# Side-chain requirements at a strand interface on an S-protein homolog

An exposed β-strand poses a two-part chemical problem. Its backbone offers hydrogen bonds only to a partner held in close register, while the side chains around it must also be accommodated. On the target studied here, an S-protein homolog from Solanoideae, those side chains mixed aliphatic and aromatic surfaces with acidic and basic groups, and the binder was an 87-residue miniprotein.

Target sequence: MKSSQFNLPTTFLVFTIYYSCSLVQCIQFTVLINNELTANLGAHCIIMGFDDGTLPIPQGTKGSFPVNFGDPKQEAIASFALTAQTSEGVHGTFVLFDNNRDSQRCENNICEWHVKNDGLYLNIQGNQVLQFKWSS

Starting binder sequence: MRVEVEIYDKDGKPYESLDPEEVEEILRRVLMDPDAEVEVIEELDPGTYLVDIESDDVFLKYENVVSLETYVDEDGNIYRVIYRNLN

Predicted structure:
């Protein structure tokens, strides 16, 4: 069935998520990725199981990625494959939002990440705390 | 707020056949905000638009931000929307 709200049988993974948000007050977190490298950063994101493709995040800028779900107890995950696009060569795949891990520590529903040469820092109560290291 | 918006299809090709009203409706759907104020100011290149947006979306709270959102409409058409606020 196709309607103004989404086709449920064909799109359970993707359209069901959108449909739930349209029918119920939605919960949104934002993954904010501050590129503090001296290179452009490629971010290939899979949000709630949906492959959103790759976003180039220029040096000195930020990438913003909404994560929407309908229930505070629902599993909600955003995974990011990050690659520096120049000679720094850092890369890795990281879960930058997990509702079970992050919903209580991302202030104002913003998971504010800072991407630096030695790894990924999450802002927790005003402090940048190292969460992941790059693969060597 | 004024942002640059690029709209691509499932194959990564610019959606070149959209008129301003269609662009505005796609953006309201992508923002998931039927009350969002969206006005296409100008088509900069095929599939690239200068747009005024008033919405509660978090990317509008920051300068020097890019955002990528994917929307699938009722007919299964896929729209990959890139916002750039690089002022």
């Amino acid at each position: 069935m196709k309607s103004s709200q989404f086709n449920l049988p064909t799109t359970f993974l993707v359209f069901t998520i959108y449909y739930s948000c349209s029918l119920v007050q939605c919960i949104q977190f934002t993954v904010l990725i501050n590129n503090e490298l001296t290179a452009n950063l490629g971010a290939h994101c899979i949000i709630m199981g949906f492959d959103d493709g790759t976003l180039p995040i220029p040096q000195g800028t930020k990438g913003s990625f909404p994560v929407n779900f309908g229930d505070p107890k629902q599993e909600a995950i955003a995974s990011f494959a990050l690659t520096a696009q120049t000679s720094e060569g850092v890369h890795g795949t990281f879960v930058l939002f997990d509702n079970n891990r992050d919903s209580q520590r991302c202030e104002n529903n913003i998971c504010e990440w800072h991407v630096k040469n030695d790894g990924l820092y999450l802002n927790i109560q005003g402090n940048q705390v190292l969460q992941f290291k790059w693969s060597s | 707020m004024r942002v640059e918006v690029e709209i691509y299809d499932k194959d990564g090709k610019p959606y070149e056949s959209l008129d301003p009203e269609e662009v505005e409706e796609i953006l309201r759907r992508v923002l998931m905000d039927p009350d969002a104020e969206v006005e296409v100011i100008e088509e900069l290149d095929p599939g690239t638009y200068l747009v005024d947006i008033e919405s509660d979306d978090v990317f509008l709270k920051y300068e020097n931000v890019v955002s990528l959102e994917t929307y699938v409409d009722e007919d299964g058409n896929i729209y990959r929307v890139i916002y750039r606020n690089l002022n």

All structures were predicted, and every binding outcome was computed from their interfaces rather than measured.

In the starting model, the binder's fourth strand paired with the target through backbone hydrogen bonds from Asn64 and Val66 to target Lys62 and Ser64. The preceding loop lay against target Thr30 and Leu32, the fifth strand reached target Asp52 and Leu55, and binder Met32 rested on Tyr18 in a target helix. A script chose the swaps, all of them in the binder. Each mutant was built from the best design so far, called the parent sequence, and compared with it.

## The pairing strand and its approach loop

With leucine in place of Tyr62 and asparagine in place of Ser67, predicted binding deteriorated sharply relative to the parent sequence. Tyr62 had lain against target Leu32 and Lys62, and Ser67 had hydrogen-bonded to the backbone of target Ser64. The mutant could not be placed reliably on the target. Losing the ring or lengthening the small polar side chain could each have been responsible.

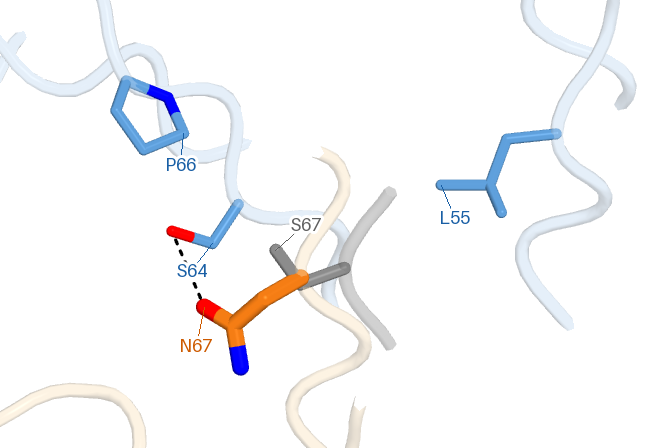
Asparagine in place of binder Ser67 near target Leu55, Ser64 and Pro66, with the old side chain gray, the new one orange and target residues blue. Dashes in these pictures mark polar contacts in a single prediction; the description keeps to bonds found in a majority of the models.

Aspartate in place of Asn64 produced far looser predicted binding. The asparagine had touched target Thr61 while its backbone paired with target Lys62, and no dependable complex emerged without it. Since the two side chains are nearly identical in shape, the new charge or the missing amide donor was the likely cause.

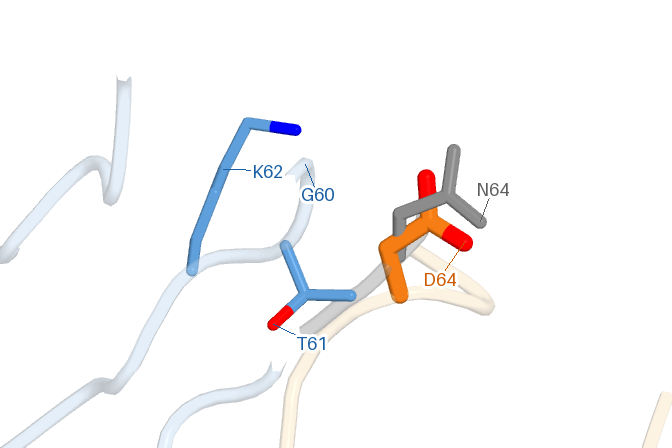
Aspartate in place of binder Asn64, with target Gly60, Thr61 and Lys62.

Once leucine was introduced in place of Phe59, the design became a much weaker binder in the model, with an uncertain position on the target. The phenylalanine had only grazed target Ser64, so direct contact did not explain the result. Its ring may have supported the binder's own loop.

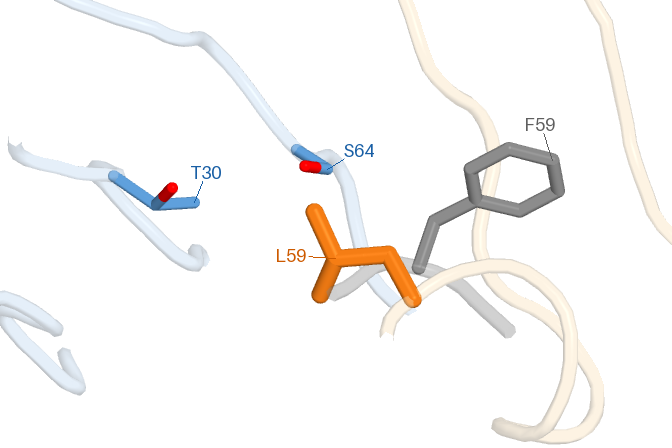
Leucine in place of binder Phe59, with target Thr30 and Ser64.

For phenylalanine in place of Val58 together with glutamate in place of Ile82, computed binding fell steeply. Val58 had sat against target Thr30 and Ile82 against target Leu55, but the mutant had no well-defined bound arrangement. The ring may have crowded the first site, and a carboxylate is a poor partner for leucine at the second, though the two effects could not be separated.

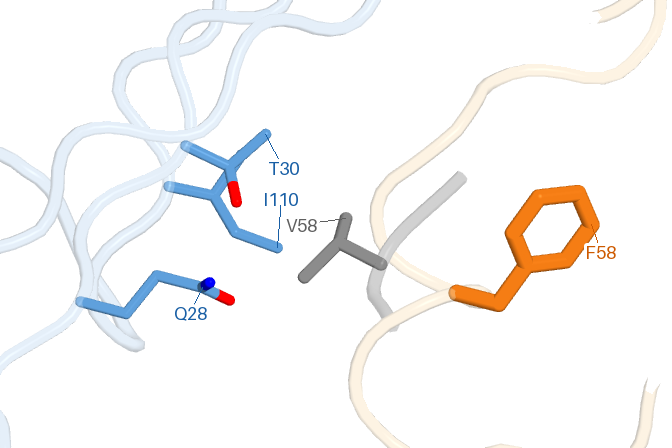
Phenylalanine in place of binder Val58, overlaid on the parent's pose, with target Gln28, Thr30 and Ile110.

Lysine in place of Tyr62, combined with valine in place of Thr70, gave much looser predicted binding and no trustworthy docking. The first swap put a positive charge where a ring had covered target Leu32 and Lys62. The second kept the shape of the threonine that met target Phe50 but removed its hydroxyl. Either change might have been costly.

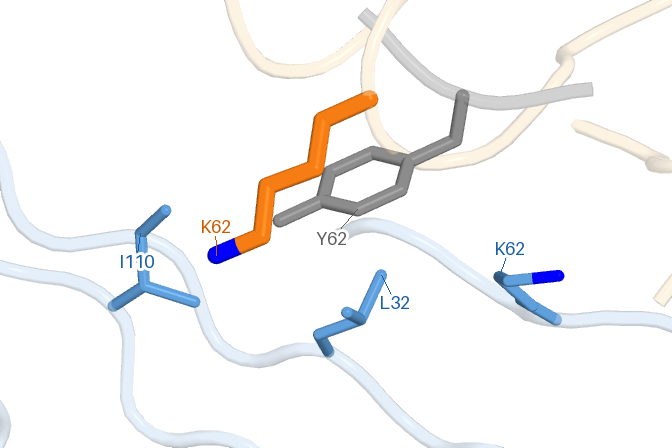
Lysine in place of binder Tyr62, overlaid on the parent's pose, with target Leu32, Lys62 and Ile110.

## The loops facing target Tyr18 and Thr30

When proline was put in place of Met32, the design became a far weaker predicted binder. The flexible methionine had leaned on target Tyr18, whereas the mutant's placement was unresolved. Proline has little reach and restricts the backbone, so it may have both withdrawn the contact and reshaped the loop.

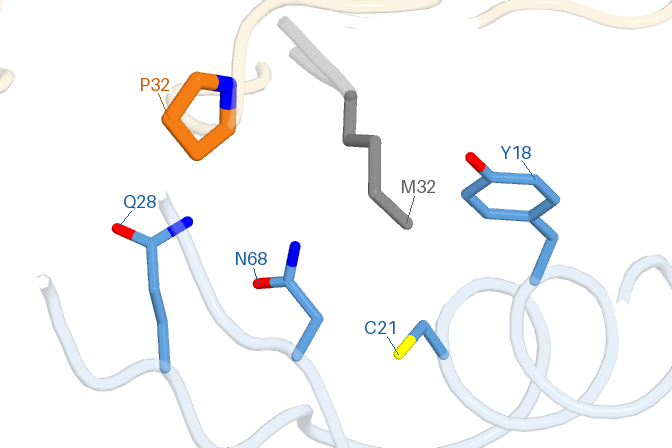
Proline in place of binder Met32, overlaid on the parent's pose, with target Tyr18, Cys21, Gln28 and Asn68.

With isoleucine in place of Val58, modelled binding deteriorated greatly. The swap kept valine's branching and added just one carbon at the contact with target Thr30, yet the complex could no longer be modelled with confidence. This suggested very little spare room there.

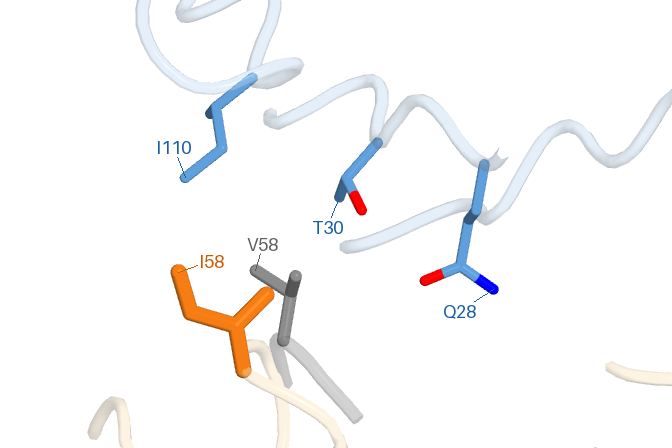
Isoleucine in place of binder Val58, overlaid on the parent's pose, with target Gln28, Thr30 and Ile110.

Leucine in place of Val58 produced far looser predicted binding, again without a reliable complex. Moving the branch point outward was no remedy, so the contact with target Thr30 appeared to depend on valine's compactness as well as its hydrophobicity. After these mutants the starting design remained the parent sequence.

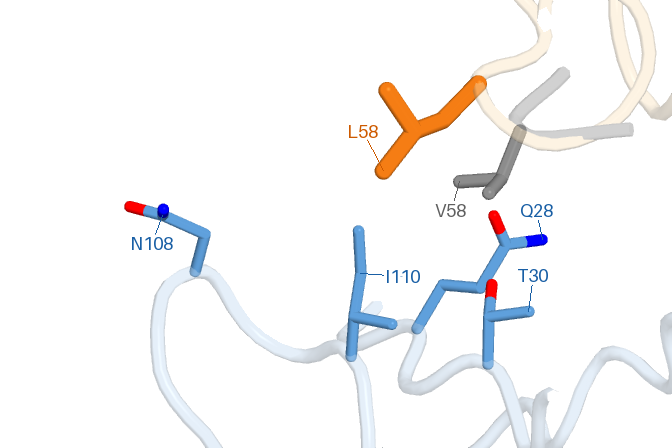
Leucine in place of binder Val58, overlaid on the parent's pose, with target Gln28, Thr30, Asn108 and Ile110.

## Along the strand from target Lys62 to Pro66

Once histidine was introduced in place of Glu69 and phenylalanine in place of Tyr83, the design became a much tighter predicted binder. Histidine lay against target Pro66, as glutamate had, while neither residue at position 83 made lasting contact with the target. Binder Leu68 gained a backbone hydrogen bond with target Ser64, and binder Met32 reached target Asn68, although binder Leu86 lost its packing on target Thr61. A flat ring plausibly suits proline better than a carboxylate does, but position 83 could have contributed through the binder's fold. Both swaps were carried forward as the new parent sequence.

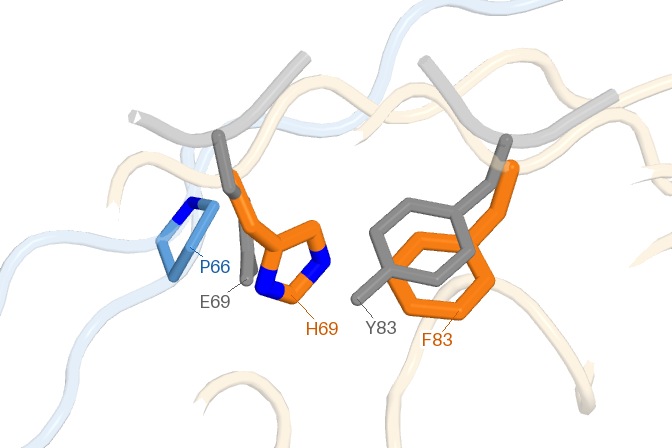
Histidine in place of binder Glu69 and phenylalanine in place of binder Tyr83, with target Pro66.

For leucine in place of Val65, predicted binding dropped sharply. Leucine still touched target Lys62, but the binder shifted. Its Met32 left target Cys21 and Asn68, and its Val58 left target Thr30, while its Phe59 settled on target Ser64. The longer side chain, lacking valine's strand-favoring β-branch, seemed to keep the local contact at the expense of more distant ones.

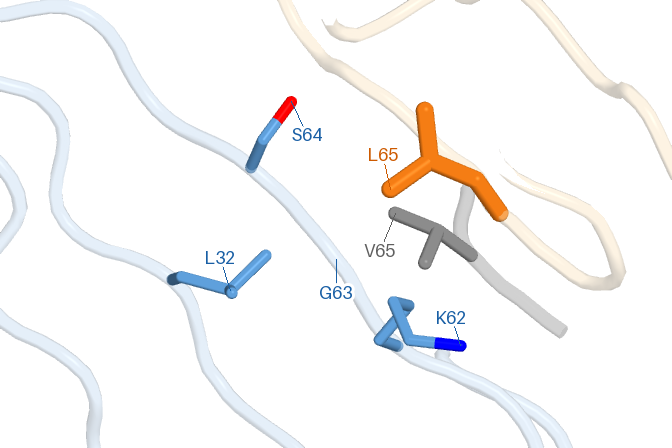
Leucine in place of binder Val65, with target Leu32, Lys62, Gly63 and Ser64.

Lysine in place of Ser67, with threonine in place of Asp75, yielded far looser computed binding and no settled arrangement. Ser67 had hydrogen-bonded to the backbone of target Ser64, whereas Asp75 had no persistent target contact. As this was another costly mutant with a larger residue at position 67, lysine was the likelier cause, though it was not tested alone.

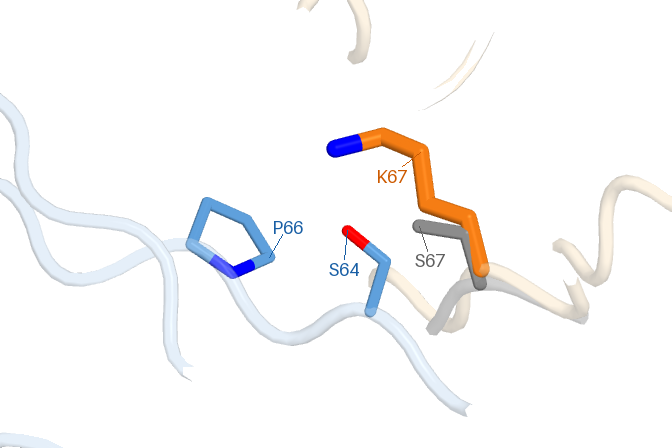
Lysine in place of binder Ser67, with target Ser64 and Pro66.

When threonine was put in place of His69, the design became a weaker binder in the prediction. Threonine still met target Pro66, but binder Met32 lost its contact with target Asn68. This single swap showed that the side chain at position 69 mattered, perhaps because the imidazole ring covered the proline more fully.

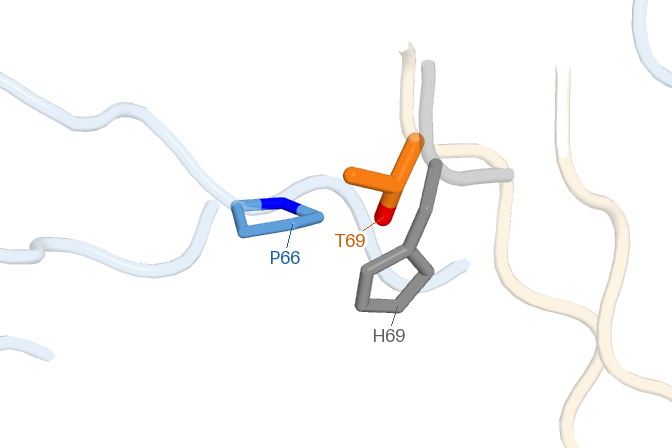
Threonine in place of binder His69, with target Pro66.

With aspartate in place of Tyr62 and lysine in place of Val65, predicted binding deteriorated severely, and the binder's position became indeterminate. Both original residues had packed against target Lys62, and the tyrosine against target Leu32 too. Aspartate could in principle have paired with that lysine, but it offered little nonpolar surface, and the binder's new lysine may have been repelled.

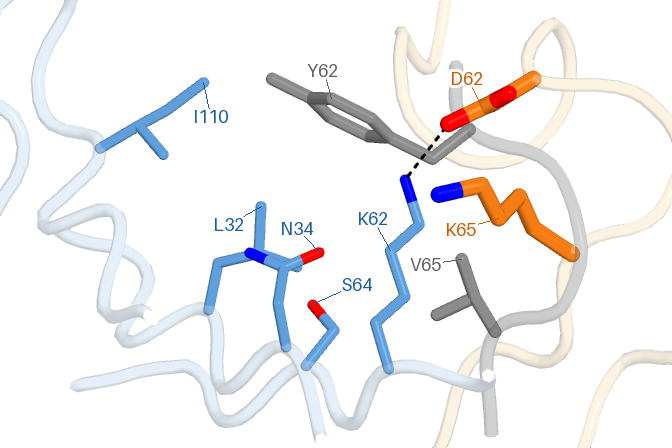
Aspartate in place of binder Tyr62 and lysine in place of binder Val65, with target Leu32, Asn34, Lys62, Ser64 and Ile110.

## The margins of the interface and the adjoining strand positions

Serine in place of Asp73 produced predicted binding equivalent to that of the parent sequence, which was retained. Aspartate had merely brushed target Phe15, and serine made no regular contact. Binder Met32 again lost target Asn68, this time without evident cost, which suggested that this contact mattered little.

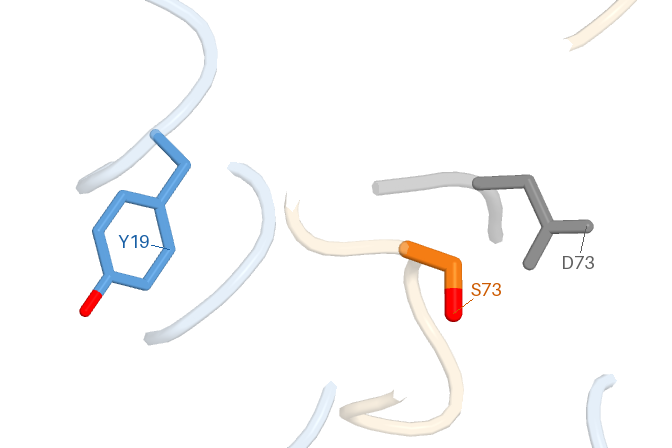
Serine in place of binder Asp73, with target Tyr19.

Once glutamine was introduced in place of Asp57, the design became a tighter predicted binder. Aspartate had made no sustained contact, whereas glutamine hydrogen-bonded to target Gln28, probably helped by its extra length and by an amide that can both donate and accept. Binder Ser67 also gained a further hydrogen bond to target Ser64. This mutant became the parent sequence.

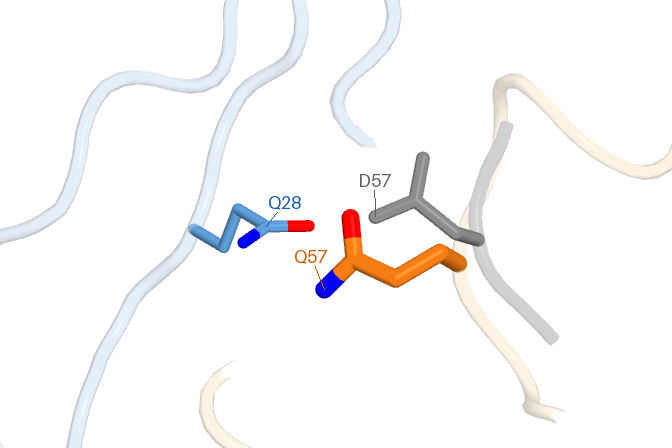
Glutamine in place of binder Asp57, with target Gln28.

For isoleucine in place of Thr70, computed binding fell heavily, and no credible complex was obtained. In the parent, threonine both packed against target Phe50 and hydrogen-bonded to target Asp52. Isoleucine, like the valine tried earlier, lacked the hydroxyl, suggesting that a purely nonpolar side chain was ill suited to lying beside that carboxylate.

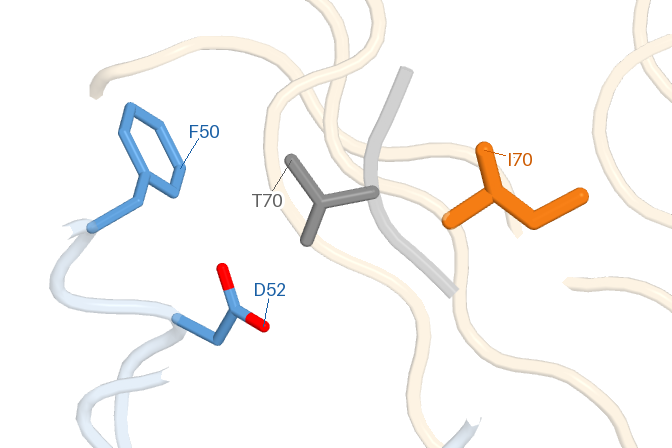
Isoleucine in place of binder Thr70, overlaid on the parent's pose, with target Phe50 and Asp52.

Isoleucine in place of Val72, together with tyrosine in place of Leu86, gave essentially equivalent predicted binding. Valine had only skimmed target Tyr18, and isoleucine packed against target Phe50. At position 86, a faint contact with target Thr61 disappeared. The added packing brought no net benefit, and neither swap was kept.

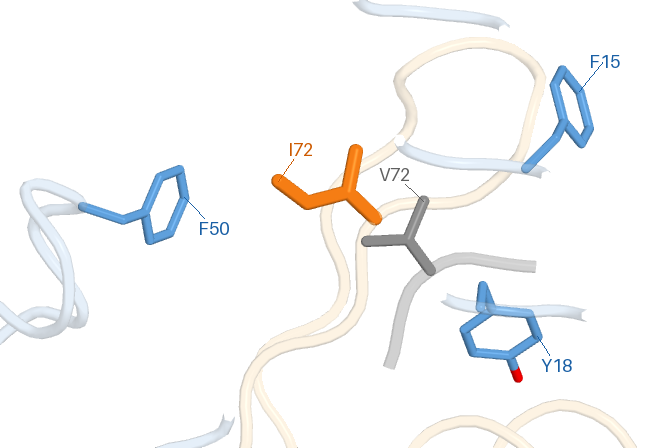
Isoleucine in place of binder Val72, with target Phe15, Tyr18 and Phe50.

When threonine was put in place of Val65 and isoleucine in place of Val66, the design became neither a tighter nor a weaker binder in the model. Threonine kept the contact with target Lys62. Isoleucine preserved the backbone pairing and the packing on target Leu55, while exchanging target Ile57 for Pro58. Both residues are β-branched, which may explain why threonine was accommodated where leucine had not been. The parent sequence was unchanged.

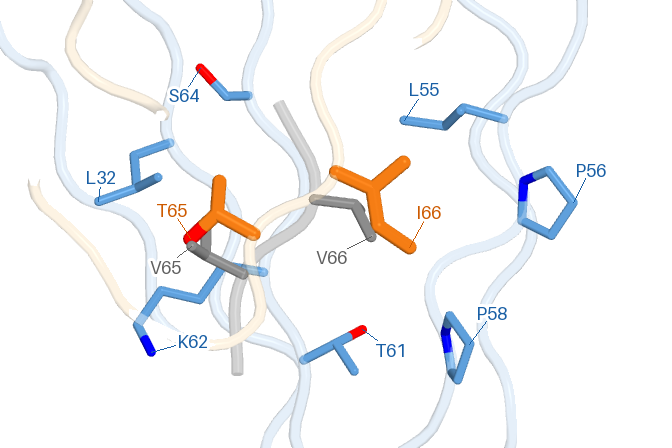
Threonine in place of binder Val65 and isoleucine in place of binder Val66, with target Leu55, Pro58, Lys62 and Ser64.

With arginine in place of Gln57 and leucine in place of Val58, predicted binding deteriorated greatly. Arginine still hydrogen-bonded to target Gln28. Leucine, however, touched only target Ile110 where valine had also met Thr30, and binder Ser67 lost a hydrogen bond to target Ser64. Leucine's earlier effect on its own made it the more probable cause, although arginine could not be cleared. Neither swap was carried forward.

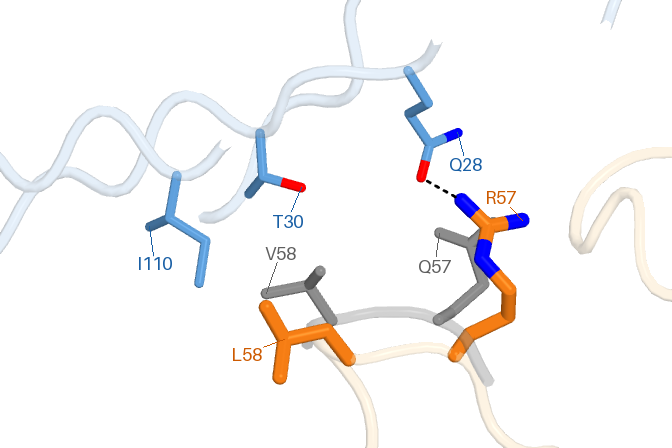
Arginine in place of binder Gln57 and leucine in place of binder Val58, with target Gln28, Thr30 and Ile110.

## What the site asks of a binder

The best design carried glutamine in place of Asp57, histidine in place of Glu69 and phenylalanine in place of Tyr83. Its interface was modelled with confidence, and its predicted binding was far stronger than that of the starting design.

Final binder sequence: MRVEVEIYDKDGKPYESLDPEEVEEILRRVLMDPDAEVEVIEELDPGTYLVDIESDQVFLKYENVVSLHTYVDEDGNIYRVIFRNLN

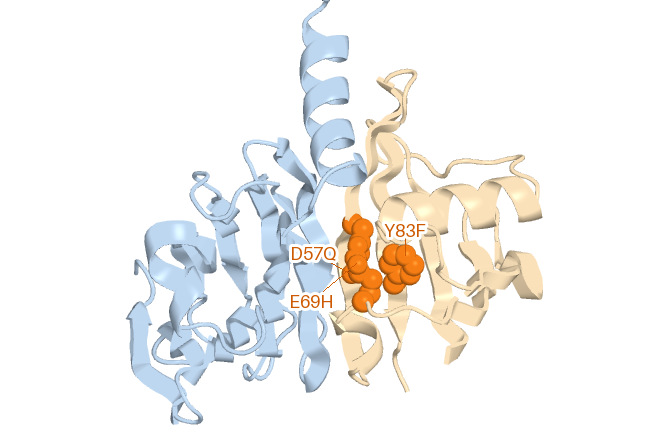
The whole final complex, with the target pale blue, the binder pale orange and the side chains that differ from the start as orange spheres.

The predictions favored a strand whose backbone paired with target Lys62 and Ser64 through binder positions 64, 66 and 68. Along it they favored neutral asparagine at 64, compact β-branched residues at 65 and 66, and threonine at 70 to serve both target Phe50 and Asp52. Histidine at 69, against target Pro66, was preferred to threonine, though its gain over glutamate was seen only together with Phe83. Binder Leu68 and Ile82 provided nonpolar cover for target Leu55.

In the approach loop, the models favored glutamine at 57 to reach target Gln28, valine at 58 against target Thr30 and Ile110, and phenylalanine at 59. Tyrosine at 62, over target Leu32 and Lys62, and small polar serine at 67, beside target Ser64, also appeared worth keeping, although both were replaced only in double mutants.

The changes to avoid, by these predictions, were anything larger than valine at 58, leucine at 59 or 65, a negative charge at 64, a purely nonpolar residue at 70 and proline at 32. Peripheral positions 72, 73 and 86 tolerated the swaps tried, but near the paired strand and its loop even one added carbon could carry a large predicted cost.